# An antibody Fv against a plasmid-related antirestriction protein

The site on this plasmid-related antirestriction protein from Gammaproteobacteria is largely helical, and it mixes exposed aromatic and aliphatic side chains with acidic ones. A binder has to cover the nonpolar surface while leaving the nearby carboxylates either solvated or paired. All structures and outcomes here are computed: each verdict comes from a structure prediction rather than an assay.

Target sequence: MVIFTTMGQFCDDYLGGYWEYCTLSNGGAFIYPDLPQETLTLFNPHNGNEANVSCEAAGIAVCLMMYSLWSFQTESDILVDRFYQLHDYAAQHPERSAIFHLID

Starting design: VH: QVQLVQSGAEVKKPGASVKVSCKASGYTFRYRAIHWVRQAPGQGLEWMGYIDPYNGETKYHQNFKDRVTMTRDTSISTAYMELSRLRSDDTAVYYCARERPHYGHPSLFDYWGQGTTVTVSS VL: DIVMSQSPSSLSASVGDRVTITCKSSQSLLDSYYGVNFLAWYQQKPGKSPKLLIYWASTRASGVPDRFSGSGSGTDFTLTISSLQPEDFATYYCQQYSSGWTFGQGTKLEIK

Predicted complex (target, then binder):
């Protein structure tokens, strides 16, 4: 629920849909939207940054921001770990420059 | 159970240096910034700076940037604060404190070390 | 730096009293996107390190008793203890974390 609302805040073209679930070898996980668009335009209202990214990279960026917010709100060290597990994966992603620009 | 355990009390002469350690346990050390805050006798809390153990980056308050060095050793989950050219008004309790991260935002301190008393006297 | 001013500097009160401590910042601490204020309150008992009580101006940290509450927005903030207990003898600090980290000068609460 919260991730769909968050995606809608960052992407004006997002109208809902199915999401793919991904697990990482380092113990992390993320989800991304299964949409027909080759790229999505995301805008982060917190920092004013914009990027064109694949659906997968959009999911990574949104999940990074949500893990960080959830860990803060729930006081969860486990969710801090999940943030950094995904962060480490994102650092090796082909779209890493766009992902880190969005969450900067 | 999260703990920050600091090194013991120090007595120094003016002009010397002191290095305080802060050993973390109960969480993933490299994922939380460590801040240093001091408190002179009978005074309030004064922020000195932080180190991000993830990448080793530091930020120091302007009042200390010429004299303070913050480092870490991730292999033993320990942060260090070294203050040089000590003066008598550096007499204080020095605390390490763990930041509750909120990526992209400065944040507050959820766990504190027990404090290290540094006394600077001639 | 954002300047934080606390009032009063000290006060004496009896067990069961309602006490109020105020904190003013030189700049707004309101984050317009989340609608929260980057303001924390800490309790420091004699000889001990500070302990987080309140964050976002009004949210109690885990394990903090219900008698502690925070309020305010922008530049004016209040910590209230609704029914003072003997273990509440301490110094209380507000702290901004909107731009850097600065603390108020503290309010010493003495229990009669």
């Amino acid at each position: 629920m919260v991730i769909f609302t968050t995606m809608g805040q960052f992407c004006d073209d997002y109208l809902g849909g199915y999401w793919e679930y991904c697990t990482l070898s380092n113990g992390g996980a993320f989800i991304y939207p299964d949409l027909p668009q080759e790229t999505l335009t995301l805008f982060n209202p917190h920092n004013g940054n914009e990027a064109n990214v694949s659906c997968e990279a959009a999911g990574i960026a949104v999940c990074l921001m949500m893990y960080s917010l959830w860990s803060f709100q729930t006081e969860s060290d486990i969710l801090v770990d999940r943030f950094y597990q995904l962060h480490d994966y994102a650092a090796q992603h082909p779209e890493r420059s766009a992902i880190f620009h969005l969450i900067d | 159970q999260v703990q920050l355990v600091q090194s013991g009390a120090e007595v120094k002469k003016p002009g010397a240096s002191v290095k305080v350690s802060c050993k973390a346990s109960g969480y993933t050390f490299r994922y939380r910034a460590i801040h240093w805050v001091r408190q002179a006798p009978g005074q309030g809390l004064e922020w000195m700076g932080y180190i991000d153990p993830y990448n080793g980056e530091t930020k120091y308050h302007q009042n200390f940037k010429d004299r303070v060095t913050m480092t870490r050793d991730t292999s033993i989950s320990t942060a260090y604060m070294e203050l040089s050219r000590l003066r008598s008004d550096d007499t204080a309790v020095y605390y390490c404190a763990r930041e509750r991260p909120h990526y992209g935002h400065p944040s507050l301190f959820d766990y504190w070390g027990q404090g290290t008393t540094v006394t600077v006297s001639s | 730096d954002i300047v934080m001013s606390q009032s009063p500097s000290s006060l004496s009160a009896s067990v069961g009293d309602r006490v109020t401590i105020t904190c003013k910042s030189s700049q707004s601490l309101l984050d317009s996107y989340y609608g929260v204020n980057f303001l924390a309150w800490y309790q420091q008992k004699p000889g001990k390190s500070p302990k987080l009580l309140i964050y976002w101006a009004s949210t109690r940290a885990s394990g903090v008793p219900d008698r502690f509450s925070g309020s305010g927005s922008g530049t004016d903030f209040t910590l209230t203890i609704s029914s003072l207990q003997p273990e509440d003898f301490a110094t209380y600090y507000c702290q901004q974390y909107s731009s850097g980290w600065t603390f108020g000068q503290g309010t010493k609460l003495e229990i009669k």

Binder residues are marked HC (heavy chain) or LC (light chain), and unmarked residues belong to the target. Numbering is sequential along each chain and follows no antibody scheme. Each variant is built on and compared with the reference, the best design so far.

## The CDR-H3 flank and the light chain

Variant 1 combines HC S107R with LC Y33F. HC S107 only grazes F72, while LC Y33 hydrogen-bonds to Q9 and rests against H46. The pair underperforms in silico and is dropped. The arginine finds no stable partner, and the phenylalanine lies against P45 and H46 but lacks the hydroxyl for Q9. Either mutation could be responsible.

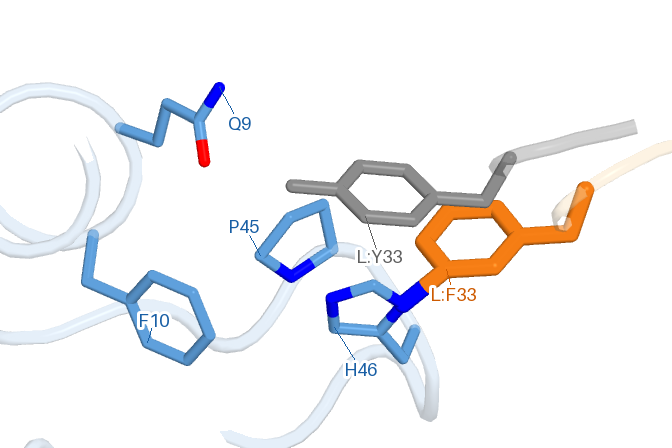
LC Y33F beside Q9, P45 and H46, with the old side chain gray, the new one orange and target residues blue. Throughout, dashed lines are the polar contacts of just the one model drawn; the text counts only contacts that most of the models share.

Variant 2, LC W101Y, alters a CDR-L3 residue with no persistent target contact. It is predicted to be neutral, and the reference stands. The tyrosine also stays clear of the target, which probably explains the tolerance.

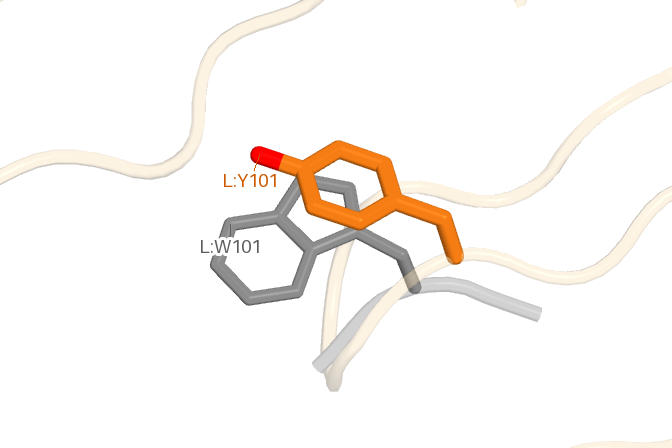
LC W101Y, with no target residue near enough to draw.

## The heavy chain over the helices

Variant 3 pairs HC Y31Q with LC Y33G. HC Y31, in CDR-H1, lies against D81 and Y84, and LC Y33 meets Q9 and H46. Predicted affinity falls sharply, and neither mutation is kept. The complex cannot be modelled with confidence, so the loss of aromatic surface on both chains is only a plausible cause.

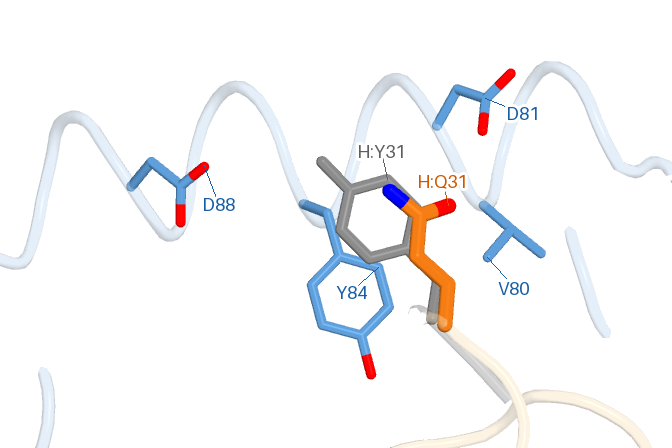
HC Y31Q near V80, D81, Y84 and D88.

Variant 4 introduces HC P101Y in CDR-H3, where the proline touches V80. It outperforms the starting design in silico and becomes the reference. The tyrosine hydrogen-bonds to S68 and spreads across S71, V80, F83 and Y84. The gain may reflect better coverage of this patch, release of proline's backbone constraint, or both.

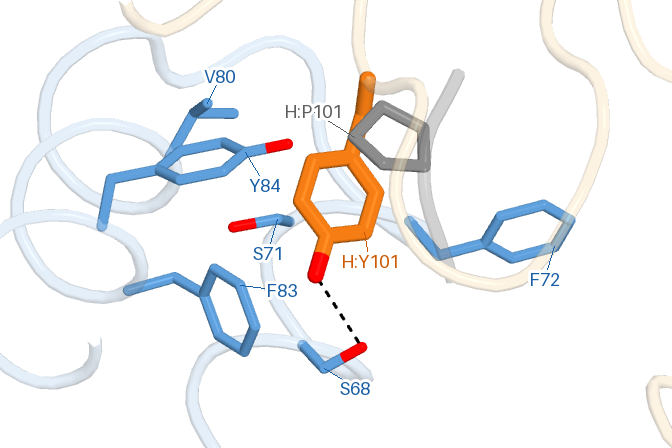
HC P101Y among S68, S71, V80, F83 and Y84.

Variant 5 carries HC G104K, at a CDR-H3 glycine that does not engage the target. The mutation is predicted to impair binding and is set aside. The lysine forms a salt bridge with D104, but HC R30 loses its bridge to D88 and HC R32 its bridge to D81. The new ion pair apparently fails to repay the accompanying rearrangement.

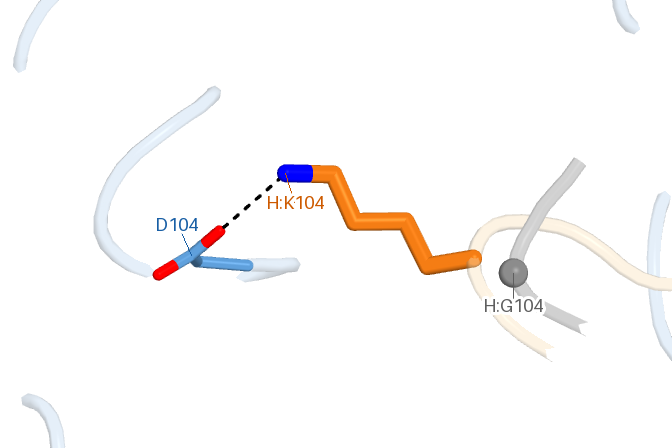
HC G104K next to D104.

Variant 6 joins HC R100F to HC Y103P. HC R100 hydrogen-bonds to the backbone of S71, F72 and T74 and leans on E75, while HC Y103 contacts F83. The combination is predicted to be strongly deleterious and is discarded. The phenylalanine still touches E75, but its ring cannot donate those hydrogen bonds. The proline reaches F83 and Y84 yet may distort the loop, so both mutations could contribute.

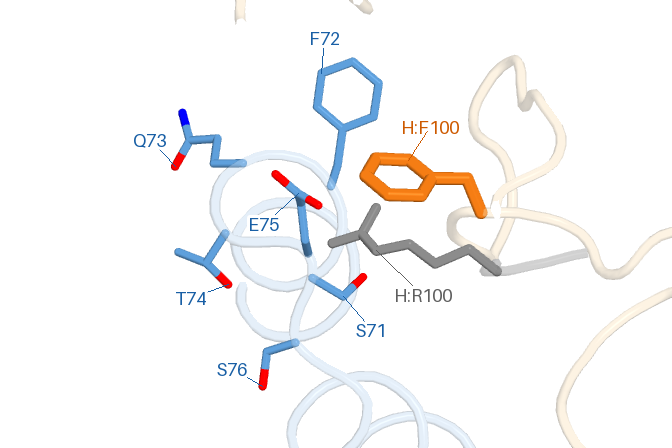
HC R100F along the target segment from S71 to S76.

Variant 7 is HC Y31V alone. In the reference, this tyrosine covers D81, Y84 and Q85 and hydrogen-bonds to D88. Predicted affinity falls steeply, so the tyrosine stays. Valine reaches only V80, and the binder shifts on the target. A short, branched side chain seems unable to span the surface that the ring occupies.

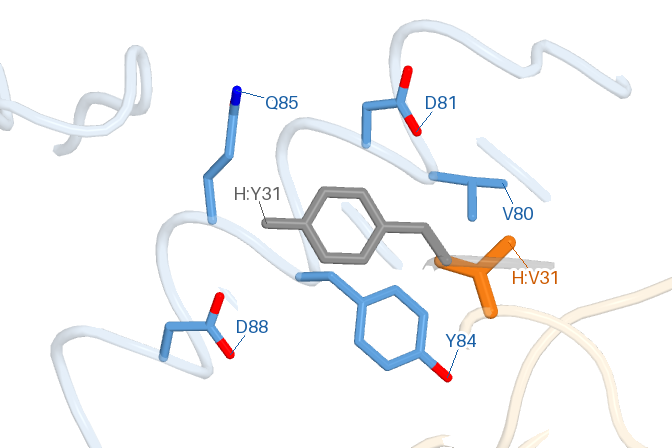
HC Y31V facing V80, D81, Y84, Q85 and D88.

Variant 8 combines HC R32N and HC Y101L. HC R32 forms salt bridges with D77 and D81 and touches V80, while HC Y101 bonds to S68 and covers the patch around F83. This variant underperforms badly in silico and is dropped. No reliable pose emerges, and the possible costs of losing the charge and the ring cannot be separated.

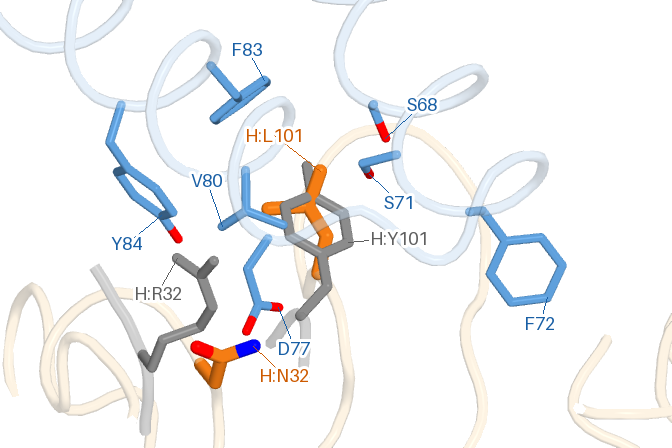
HC Y101L and HC R32N near S68, D77, V80, F83 and Y84.

## The CDR-H3 tip and its neighbours

Variant 9 couples HC E99L with HC G104K. Neither original residue holds a lasting contact with the target. Together the mutations are predicted to be beneficial, and both enter the reference. HC K104 lies against D104 and forms a salt bridge with it, while HC L99 stays off the target.

Because HC G104K alone underperforms on the same background, HC E99L accounts for the difference when the lysine is present. Removing the glutamate may change the loop's shape or electrostatics to suit the lysine, although the leucine's effect alone is untested.

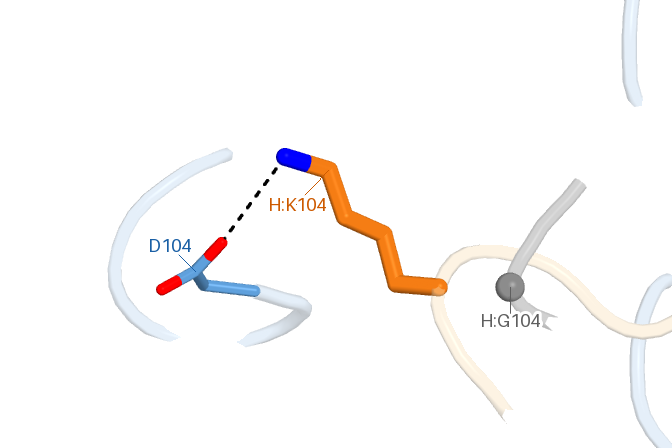
HC G104K and target residue D104.

Variant 10 makes HC H102F and HC Y103H. HC H102 sits against S68, L69 and F72. HC Y103 touches F83 and I103, and its backbone hydrogen-bonds to S68. The pair is predicted to be harmful and is not retained. The pose shifts, the phenylalanine disengages, and the new histidine keeps S68 and F83 but loses I103. Poorer packing at the loop tip is a likely cause.

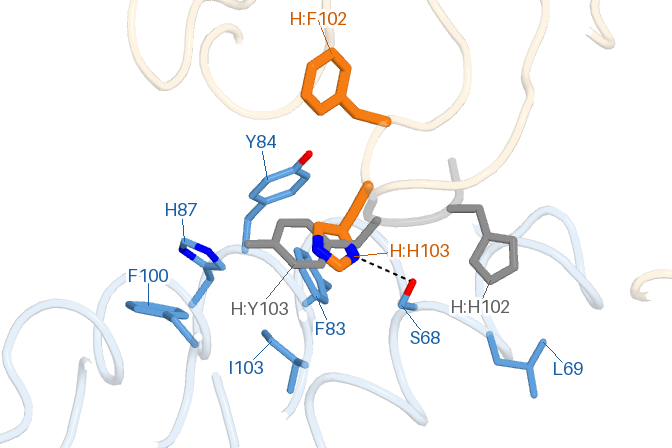
HC Y103H and HC H102F near S68, L69, F83 and I103.

Variant 11 brings together HC Y31V and HC H102N. The tyrosine covers V80, D81 and Y84, and the histidine meets S68, L69 and F72. Predicted affinity falls markedly, leaving the reference in place. The valine keeps V80 and Y84 but misses D81, and the asparagine trades the histidine's packing for a hydrogen bond to Y84. Given variant 7, the valine could explain much of the loss.

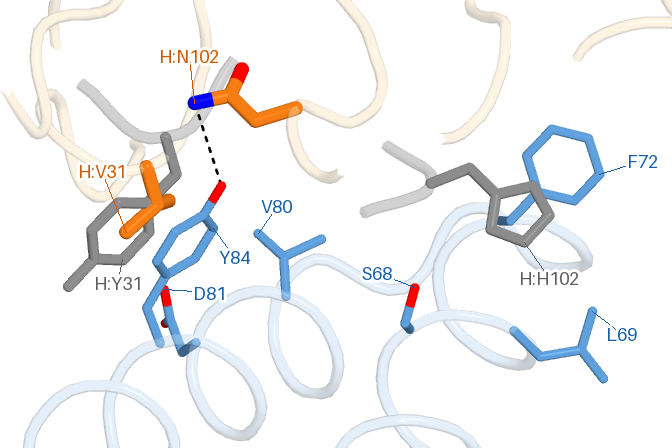
HC Y31V and HC H102N with S68, L69, F72, V80, D81 and Y84.

Variant 12 contains HC Y101G and LC Y33F. HC Y101 now contacts V80 and F83 and both touches and hydrogen-bonds to Y84, while LC Y33 rests on H46. Predicted affinity is about unchanged, and the reference is kept. The phenylalanine retains H46, the glycine merely brushes V80, and the binder shifts so that HC R30 and HC Y31 engage D88. These contacts may offset the missing ring, and part of the gain in variant 4 may come simply from removing proline.

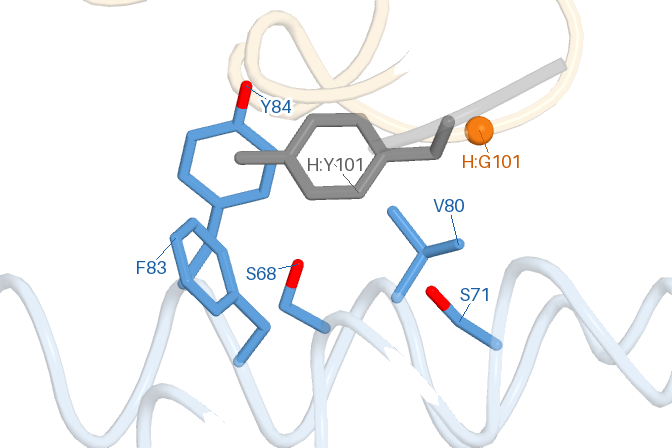
HC Y101G opposite S68, S71, V80, F83 and Y84.

Variant 13, HC Y101F, removes just the hydroxyl from the tyrosine that bonds to Y84 and covers V80 and F83. Predicted affinity rises, and this variant becomes the reference. The phenylalanine fits against S68, V80, F83 and Y84, and HC H105 gains a hydrogen bond to H46. On this largely nonpolar patch, desolvating the hydroxyl may cost more than its hydrogen bond returns.

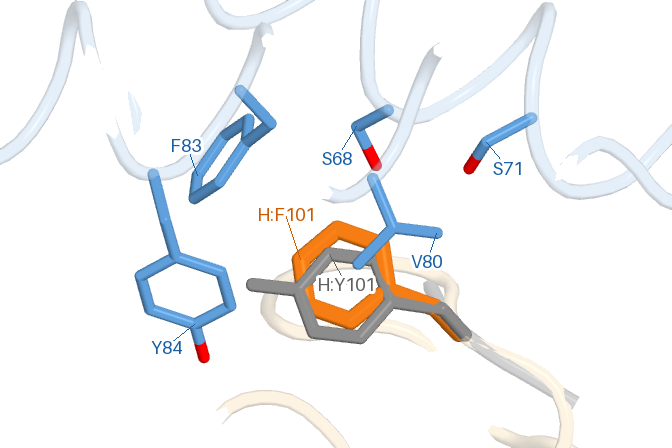
HC Y101F among S68, S71, V80, F83 and Y84.

## CDR-L1 and CDR-H1

Variant 14 introduces LC Y33M, where the tyrosine lies against P45 and H46. The mutation is predicted to be harmless but is not carried forward. Methionine keeps the H46 contact, although HC H105 loses its own. This target loop appears not to require an aromatic partner.

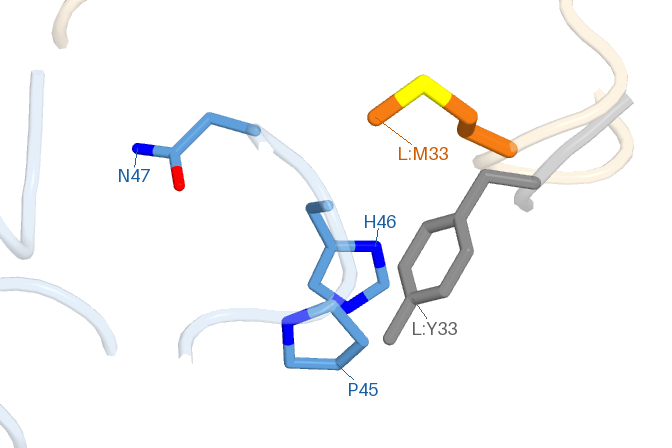
LC Y33M beside P45, H46 and N47.

Variant 15 pairs HC R32Y with LC Y33R. HC R32 forms a salt bridge with D77 and touches V80, while LC Y33 covers P45 and H46. The variant performs on a par with the reference in silico and does not replace it. HC Y32 hydrogen-bonds to D77 and retains V80, and LC R33 hydrogen-bonds to H46 and reaches N47. Each may be an adequate substitute, though opposing effects could also cancel.

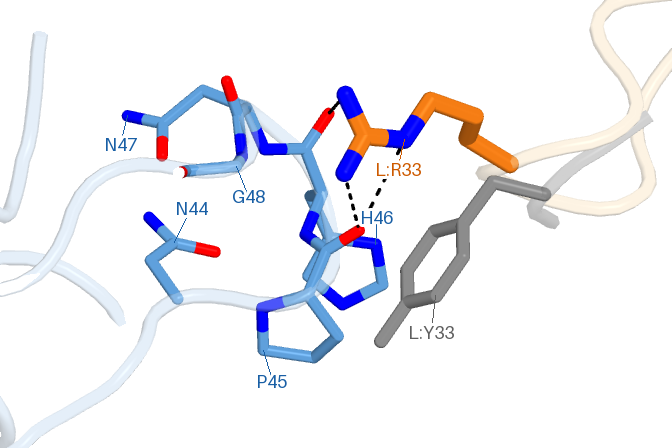
LC Y33R along the target segment from N44 to G48.

## The whole interface

The best design is variant 13, which carries HC E99L, HC P101F and HC G104K and far outperforms the starting design in silico.

Final design: VH: QVQLVQSGAEVKKPGASVKVSCKASGYTFRYRAIHWVRQAPGQGLEWMGYIDPYNGETKYHQNFKDRVTMTRDTSISTAYMELSRLRSDDTAVYYCARLRFHYKHPSLFDYWGQGTTVTVSS VL: DIVMSQSPSSLSASVGDRVTITCKSSQSLLDSYYGVNFLAWYQQKPGKSPKLLIYWASTRASGVPDRFSGSGSGTDFTLTISSLQPEDFATYYCQQYSSGWTFGQGTKLEIK

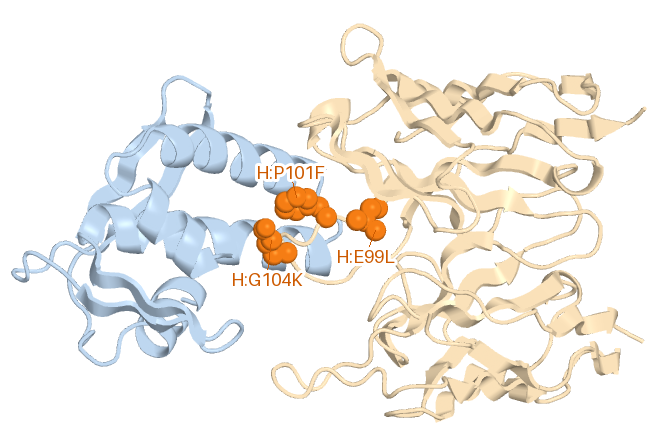
The final complex, with the target pale blue, the binder pale orange and side chains that differ from the start as orange spheres.

The predictions favor aromatic coverage of the helical patch around V80, F83 and Y84. Tyrosine at HC 31 has the clearest support, and phenylalanine is the best residue tried at HC 101. HC H102 and HC Y103 extend the packing to L69, F72 and I103, though they are tested only in paired mutations.

Around this patch, the favored design meets acidic residues with cations or hydrogen-bond donors: HC R32 and HC R98 at D77, HC R100 at E75 and the nearby backbone, and HC K104 at D104. That lysine is favored only alongside HC E99L. LC 33 appears to accept varied large side chains.

The predictions argue against valine at HC 31, proline at HC 101, and paired mutations that strip away aromatic packing and arginine contacts together. A new salt bridge is no guarantee of better predicted binding, because its value appears to depend on the loop that presents it.